Side-chain changes in a nanobody directed at a bacterial deaminase-reductase domain

A surface of mixed charge is a difficult site for a binder, because a side chain that pairs with one residue may repel its neighbour, and burying a charge costs its hydration. The site studied here, on a bacterial bifunctional deaminase-reductase C-terminal domain-containing protein, consisted mostly of loops in which acidic residues lay among arginines. All structures and binding outcomes below were computed, and none was measured experimentally.

Target: MERADVLDWRGALRRAAVPRAGQGDARTPGSLTPVTVYPDLEFPAAPPERPYVFINMVSTIDGKTISGERHEPVTQLGSRRDHATMHDLERHVQAILIGAETVRATPVINWPAGVLRLAASRTGRLDPNASFFQCSTGEAWVVLPQDAVAAATPGLPLWPVGQSEVDWETFLRELRIHKKVTHLLVEGGSEINAEFLRRDLVDELFLTLAPKIRLGRDLPTYAGGEPLPPGHLMNFDLVSCRPVENEVFLRYRRRTA

Starting nanobody: QVQLVESVGGLVQPGDSLRLSCAASGPSPFPPVVAWFRQVPGKEREFVSHISFRGSTKYADSVEGRFTISRDSAKRTVYLQMNTLAPEDTAAYYCAASPIYADGMTRPEDYDSWGQGTLVTVSS

The predicted pose of the binder on its target:
């Protein structure tokens, strides 16, 4: 049997993979960088035992997050301005989490140097040659349940947590305490966003509404997954609403109590 | 489904305090919301309090200010501190949990995992 290159995530703590803090508004000047939609972007202090967690997505007016078919590479829905705001958000975090479907659908990952790259996977079956895993600065980890480890794709950097399903609460605690992540960005897709929302793990939502309609009864939205119980919703407070040309940039914070 | 085990209740005097605990056991993740309900014989279960992973709490009007719910994620346990107990607090207390959180969630049908219940008696 071929030896798997499995790293113990605790053994990687000494490699200093934490993104550089304190870069501030380090947007690249002198290029066609659009005006910042979220000036003076700040978050509340992270809790002591978990990161501050937020989601950022772009969708069509009718809530769809892809322009092609479900399994095709992701086509950007937003403007250059939306892309710049996504990049600004990514500079405020030490880790970014996406679902396995998004890893498969995203041929190129261009996240800030040193940011932890996290992929959520029930099975641990991902292409180790995907851009997500290719050499750059920082670490990549596949977050999966312990029961999936034996059948996971050989050579992936695995972070098992939970038994038959991922234990997201425990994962967030480990991320905060052992990787020193104070801010976590979740960038979809639809299923991981829903998982975090329905377990009440999300502090803020960022949404760009692209001035487009996609339709498609079964195409992914901002958050899919199992519905909330009938008659129940999760309420959010509007933090900001910025219309710029035909796009709308929304920031919501989870209402407490 | 997660297994929930309540602490032993008790018999107390009016004005006393009592702390209940609810431990989640087994391989399932600690539920994002854990609640306490109580039931007086012959009546429906009524909501007492709940707490979410992020620490959001809700209390029934009848217990607010007297009861405090707390969550210890490392111990996979939720506590109900009951102060200033009165005879009307006499009931069987049940721990309940859901793998899904939503606002509200004050009805028994909102929860899919239940403890066996523990009796709290406040003498009259």

Both chains were numbered sequentially, without an antibody numbering scheme. Each mutant was made from the working design, the best so far, and compared with it.

(1) As a result of P29Y+P31S+Y101V, predicted affinity fell sharply. Binder P29 had packed against target E165 and D167, while P31 had no steady contact. In CDR3, Y101 had lain against target D200 and formed a backbone hydrogen bond with target R198. Valine may have supported this arrangement poorly, but the mutant could not be placed confidently, and no single change could be blamed.

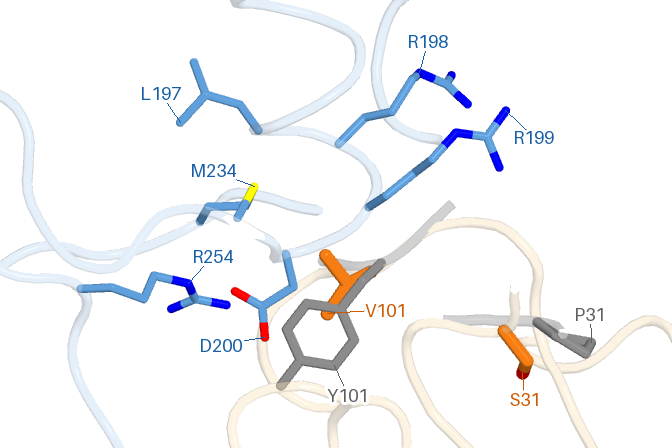
Y101V and P31S near target R198, R199 and D200, with old side chains gray, new ones orange and target residues blue. Only one of the repeated predictions is pictured each time, with dashes for its possible hydrogen bonds; a bond that most other predictions lack is treated as absent in the text.

(2) When F53A+S56F+Y101E was introduced, modelled binding went down steeply. In CDR2, F53 had packed against target R50, E169, L172 and L201, whereas S56 had only grazed the target. No reliable pose emerged. Alanine removed most of the packing surface at 53, and glutamate at 101 would plausibly have been repelled by target D200.

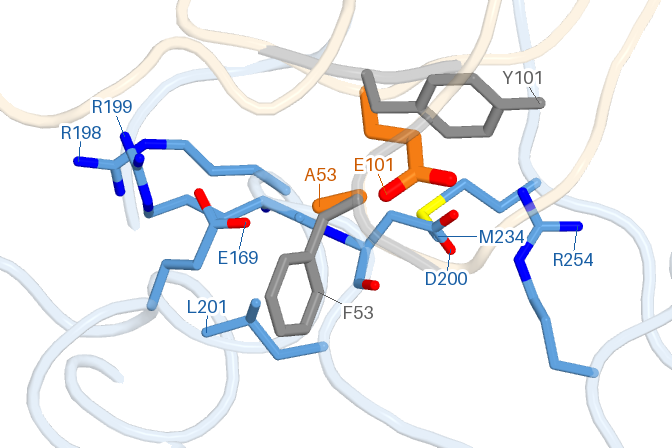
Y101E and F53A, overlaid on the earlier design's pose, with target E169, D200 and L201.

(3) Mutant F53Y+S56D+G104L showed diminished predicted binding. Y53 retained the old ring's contacts except that with target L172, D56 formed a salt bridge with target R254, and L104, like the glycine, scarcely reached target H232. Binder R54 lost packing against target L201 and D203, as did binder D103 against target M234. The new ion pair apparently did not repay these losses.

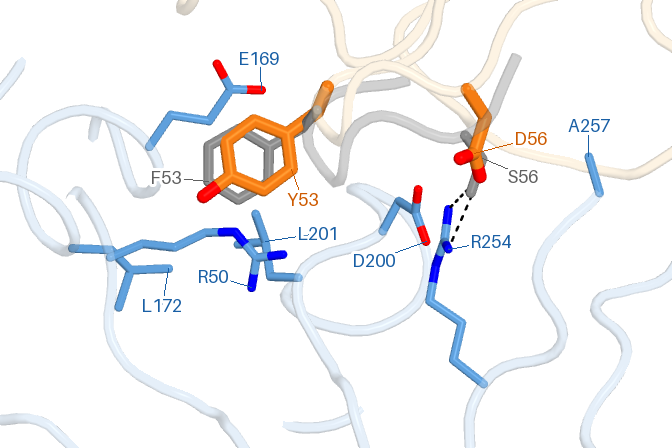
F53Y and S56D with target R50, E169, L172, L201 and R254.

(4) With R54N+S56I+D103F, computed binding came out far weaker than for the working design. Binder R54 had formed salt bridges with target D200 and D203. Binder D103 had paired with target R254 and hydrogen-bonded to target H232, L233 and N235. The mutant had no dependable pose, probably because two complementary charges were removed together.

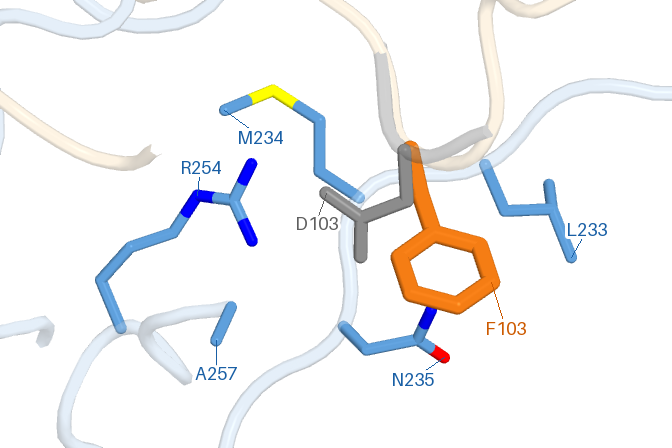
D103F, overlaid on the earlier design's pose, beside target L233, M234, N235 and R254.

(5) Set against the working design, F30H+Y101V+D110Y was greatly inferior in predicted binding. Binder F30 had only brushed target D167 and E169, but D110 had hydrogen-bonded to target H232. Valine again replaced the ring beside target D200, and again the placement was uncertain, although the accompanying changes could have contributed.

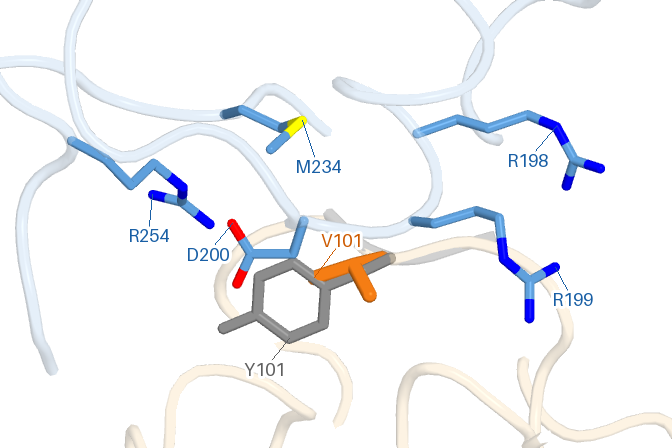
Y101V with target R198, R199 and D200.

(6) Predicted affinity increased as a result of F53S+P99R+Y101F. S53 exchanged the ring's packing for a hydrogen bond to the backbone of target R199. Where proline had made little contact, R99 hydrogen-bonded through its backbone to target R198, despite their like charges. F101 kept the tyrosine's contacts, suggesting that the hydroxyl was dispensable. The new hydrogen bonds may have outweighed the lost packing, which included binder R54 against target D203 and binder D103 against target N235. This mutant became the working design.

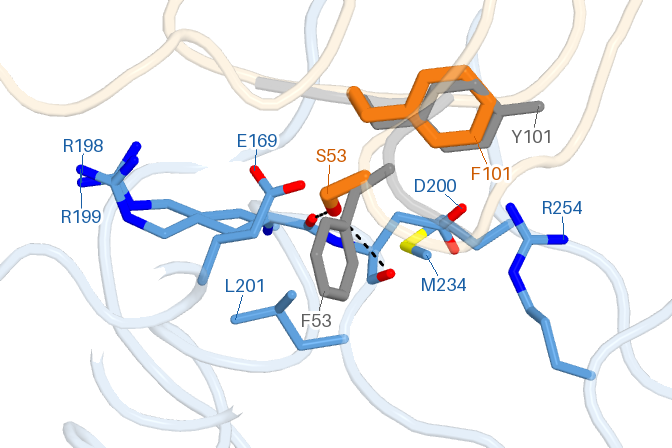
F53S and Y101F with target R198, R199, D200 and L201.

(7) Making P27V+S56A+F101L drove modelled binding far down. Binder P27 had rested on target Q163, S56 had been marginal, and F101 had covered target D200. The complex could no longer be modelled with confidence. Leucine preserved hydrophobicity at 101, so the result hinted that a flat ring mattered, though it did not isolate that change.

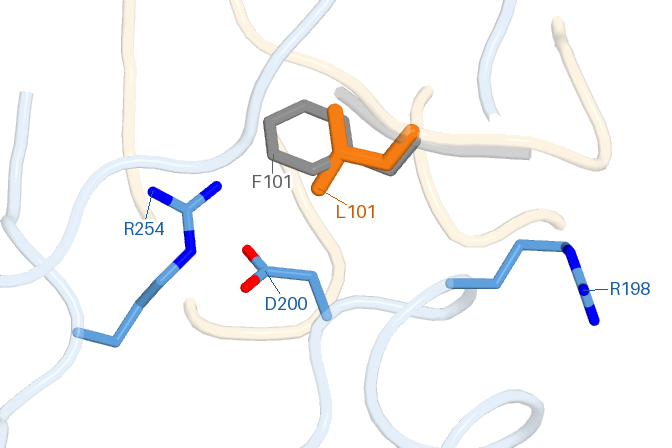
F101L with target R198, D200 and R254.

(8) In mutant S53H+R99E+D110N, predicted binding was greatly diminished. The changes replaced the binder residues that had hydrogen-bonded to target R199, R198 and H232, respectively. Glutamate might have been expected to suit the target's arginines, but without a credible pose any such benefit could not be assessed.

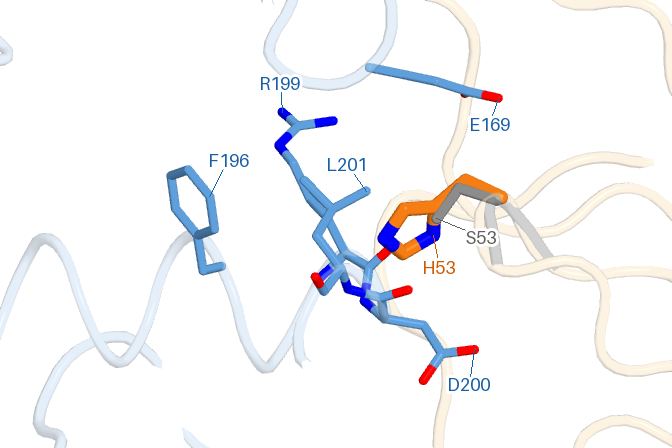
S53H, overlaid on the earlier design's pose, near target E169, R199 and L201.

(9) With F30L+S56G+A102P, binding was computed to be much weaker. L30 gained a backbone hydrogen bond to target R199, and G56 lost the serine's faint contacts. P102 still packed on target H232 but, unlike alanine, not on target L228. Binder I100 and D103 gained some packing, whereas S52 lost its hydrogen bond to target D200 and framework R76 its salt bridge with target D167. These distant losses suggested that the binder had shifted.

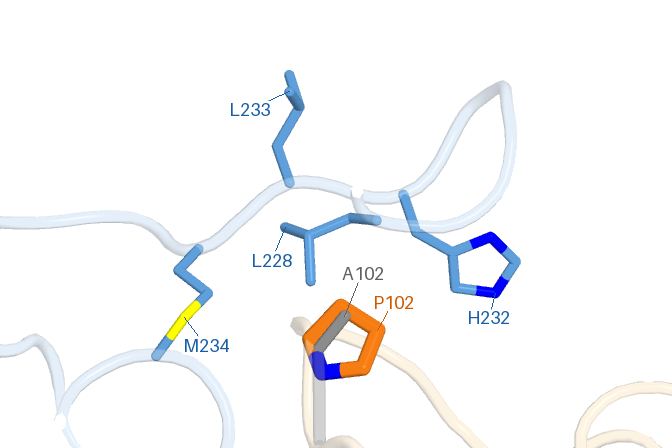
A102P with target L228, H232, L233 and M234.

(10) The P32R+A102S+D110N variant proved far inferior to the working design in modelled binding. Binder P32 had packed against target R199, where an arginine would face its own charge. Serine added polarity where A102 had met target L228 and H232, and asparagine removed the charge from a hydrogen-bond partner of H232. The pose was too uncertain to separate these possibilities.

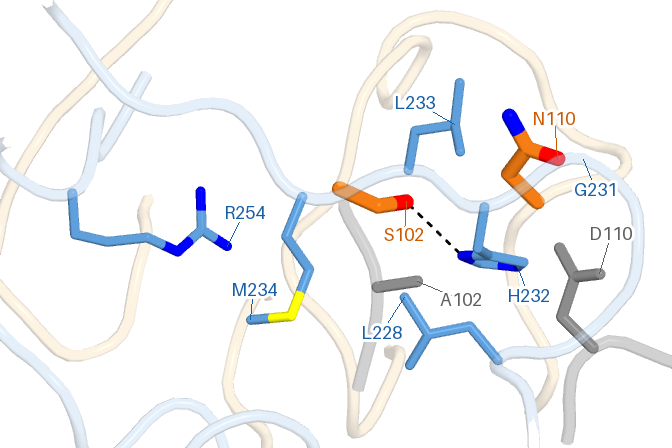
A102S and D110N with target L228, H232 and L233.

(11) As a result of P32Y+R54W+S56T, expected affinity decreased greatly. Tryptophan could not reproduce the salt bridges of binder R54 with target D200 and D203, and tyrosine may have crowded target R199, against which P32 had packed. S56 had contributed little contact. No convincing pose was available to test these explanations.

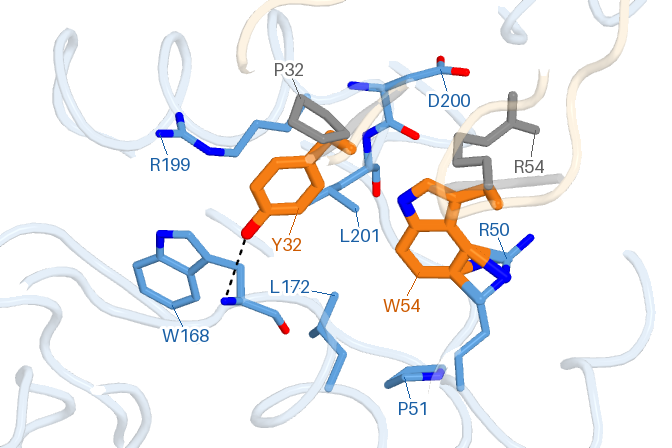
R54W and P32Y with target R50, R199, D200 and L201.

(12) When S53Y+T57G+R99N was made, predicted binding went down. Y53 packed against target R50, E169 and L201 but gave up the hydrogen bond to target R199. N99 lost the backbone bond to target R198, and G57 lost a slight contact with target A257. Binder I100 gained packing on target L228, while binder S73 lost packing on target E169. Restoring a ring seemingly did not compensate for the missing hydrogen bonds.

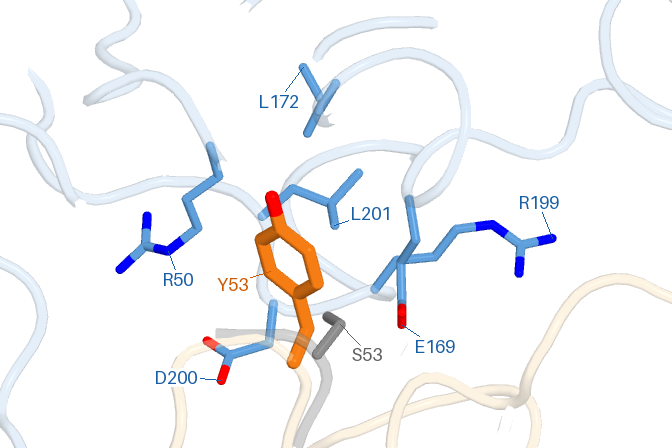
S53Y with target R50, E169, R199 and L201.

(13) Mutant P27L+R54Y+R107Y had severely diminished computed binding. Binder P27 had contacted target Q163, and R107 had hydrogen-bonded to target H232. As with the other replacements of binder R54, the model found no secure placement, consistent with a need for positive charge near target D200 and D203.

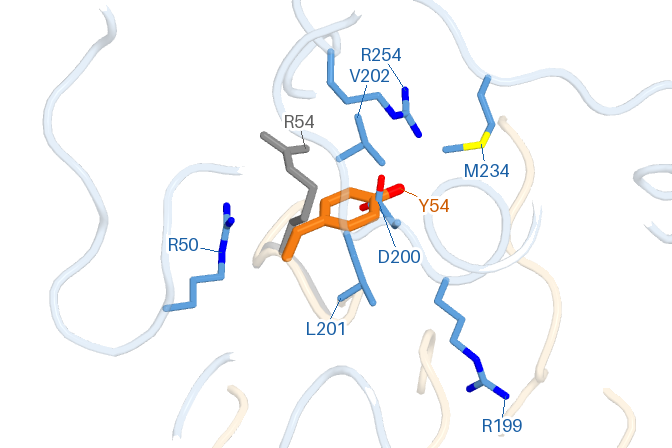
R54Y, overlaid on the earlier design's pose, with target R50, D200, L201 and R254.

(14) With S28E+P32S+G55R, predicted binding came out stronger than for the working design. R55 formed a salt bridge with target E169, where glycine had made no steady contact. S32 kept the packing on target R199, and E28 remained peripheral, near target S164. The binder backbone gained hydrogen bonds from P27 to target S164 and from F30 to target D167. Removing the proline may have let CDR1 settle, although its effect could not be separated from that of the salt bridge. These changes were retained.

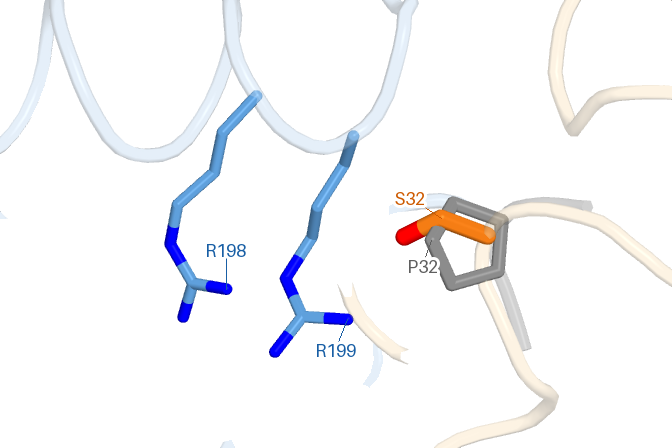
P32S beside target R198 and R199.

The best design overall therefore carried S28E+P32S+F53S+G55R+P99R+Y101F. Its predicted binding was far better than that of the starting nanobody, and its interface was modelled with moderate confidence.

Final nanobody: QVQLVESVGGLVQPGDSLRLSCAASGPEPFPSVVAWFRQVPGKEREFVSHISSRRSTKYADSVEGRFTISRDSAKRTVYLQMNTLAPEDTAAYYCAASRIFADGMTRPEDYDSWGQGTLVTVSS

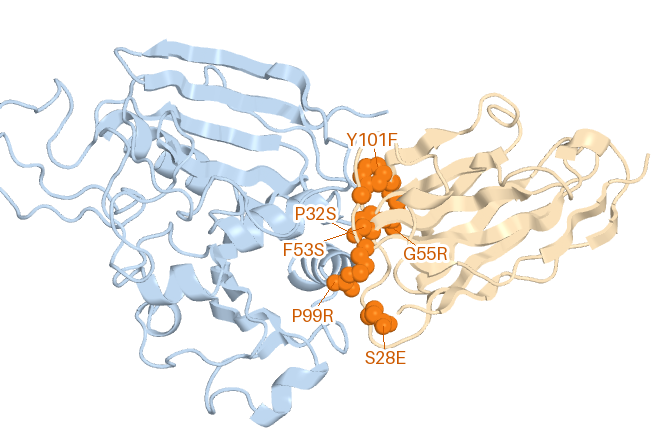
The whole final complex, with the target pale blue, the binder pale orange and the side chains that differ from the start shown as orange spheres.

Because changes were always made in groups, the preferences at individual positions remained inferences. The predictions favored a binder with complementary charges: R54 against target D200 and D203, D103 against target R254, R55 and R71 against target E169, R76 against target D167, and R99 against target E165. They also favored an aromatic ring at binder 101, serine at 53 to hydrogen-bond with the target backbone, a small residue at 32, and A102, R107 and D110 around target H232. Changes to avoid, on the same computed evidence, were loss of charge at binder 54, 103 or 110, aliphatic or acidic residues at 101, and bulky side chains at 32.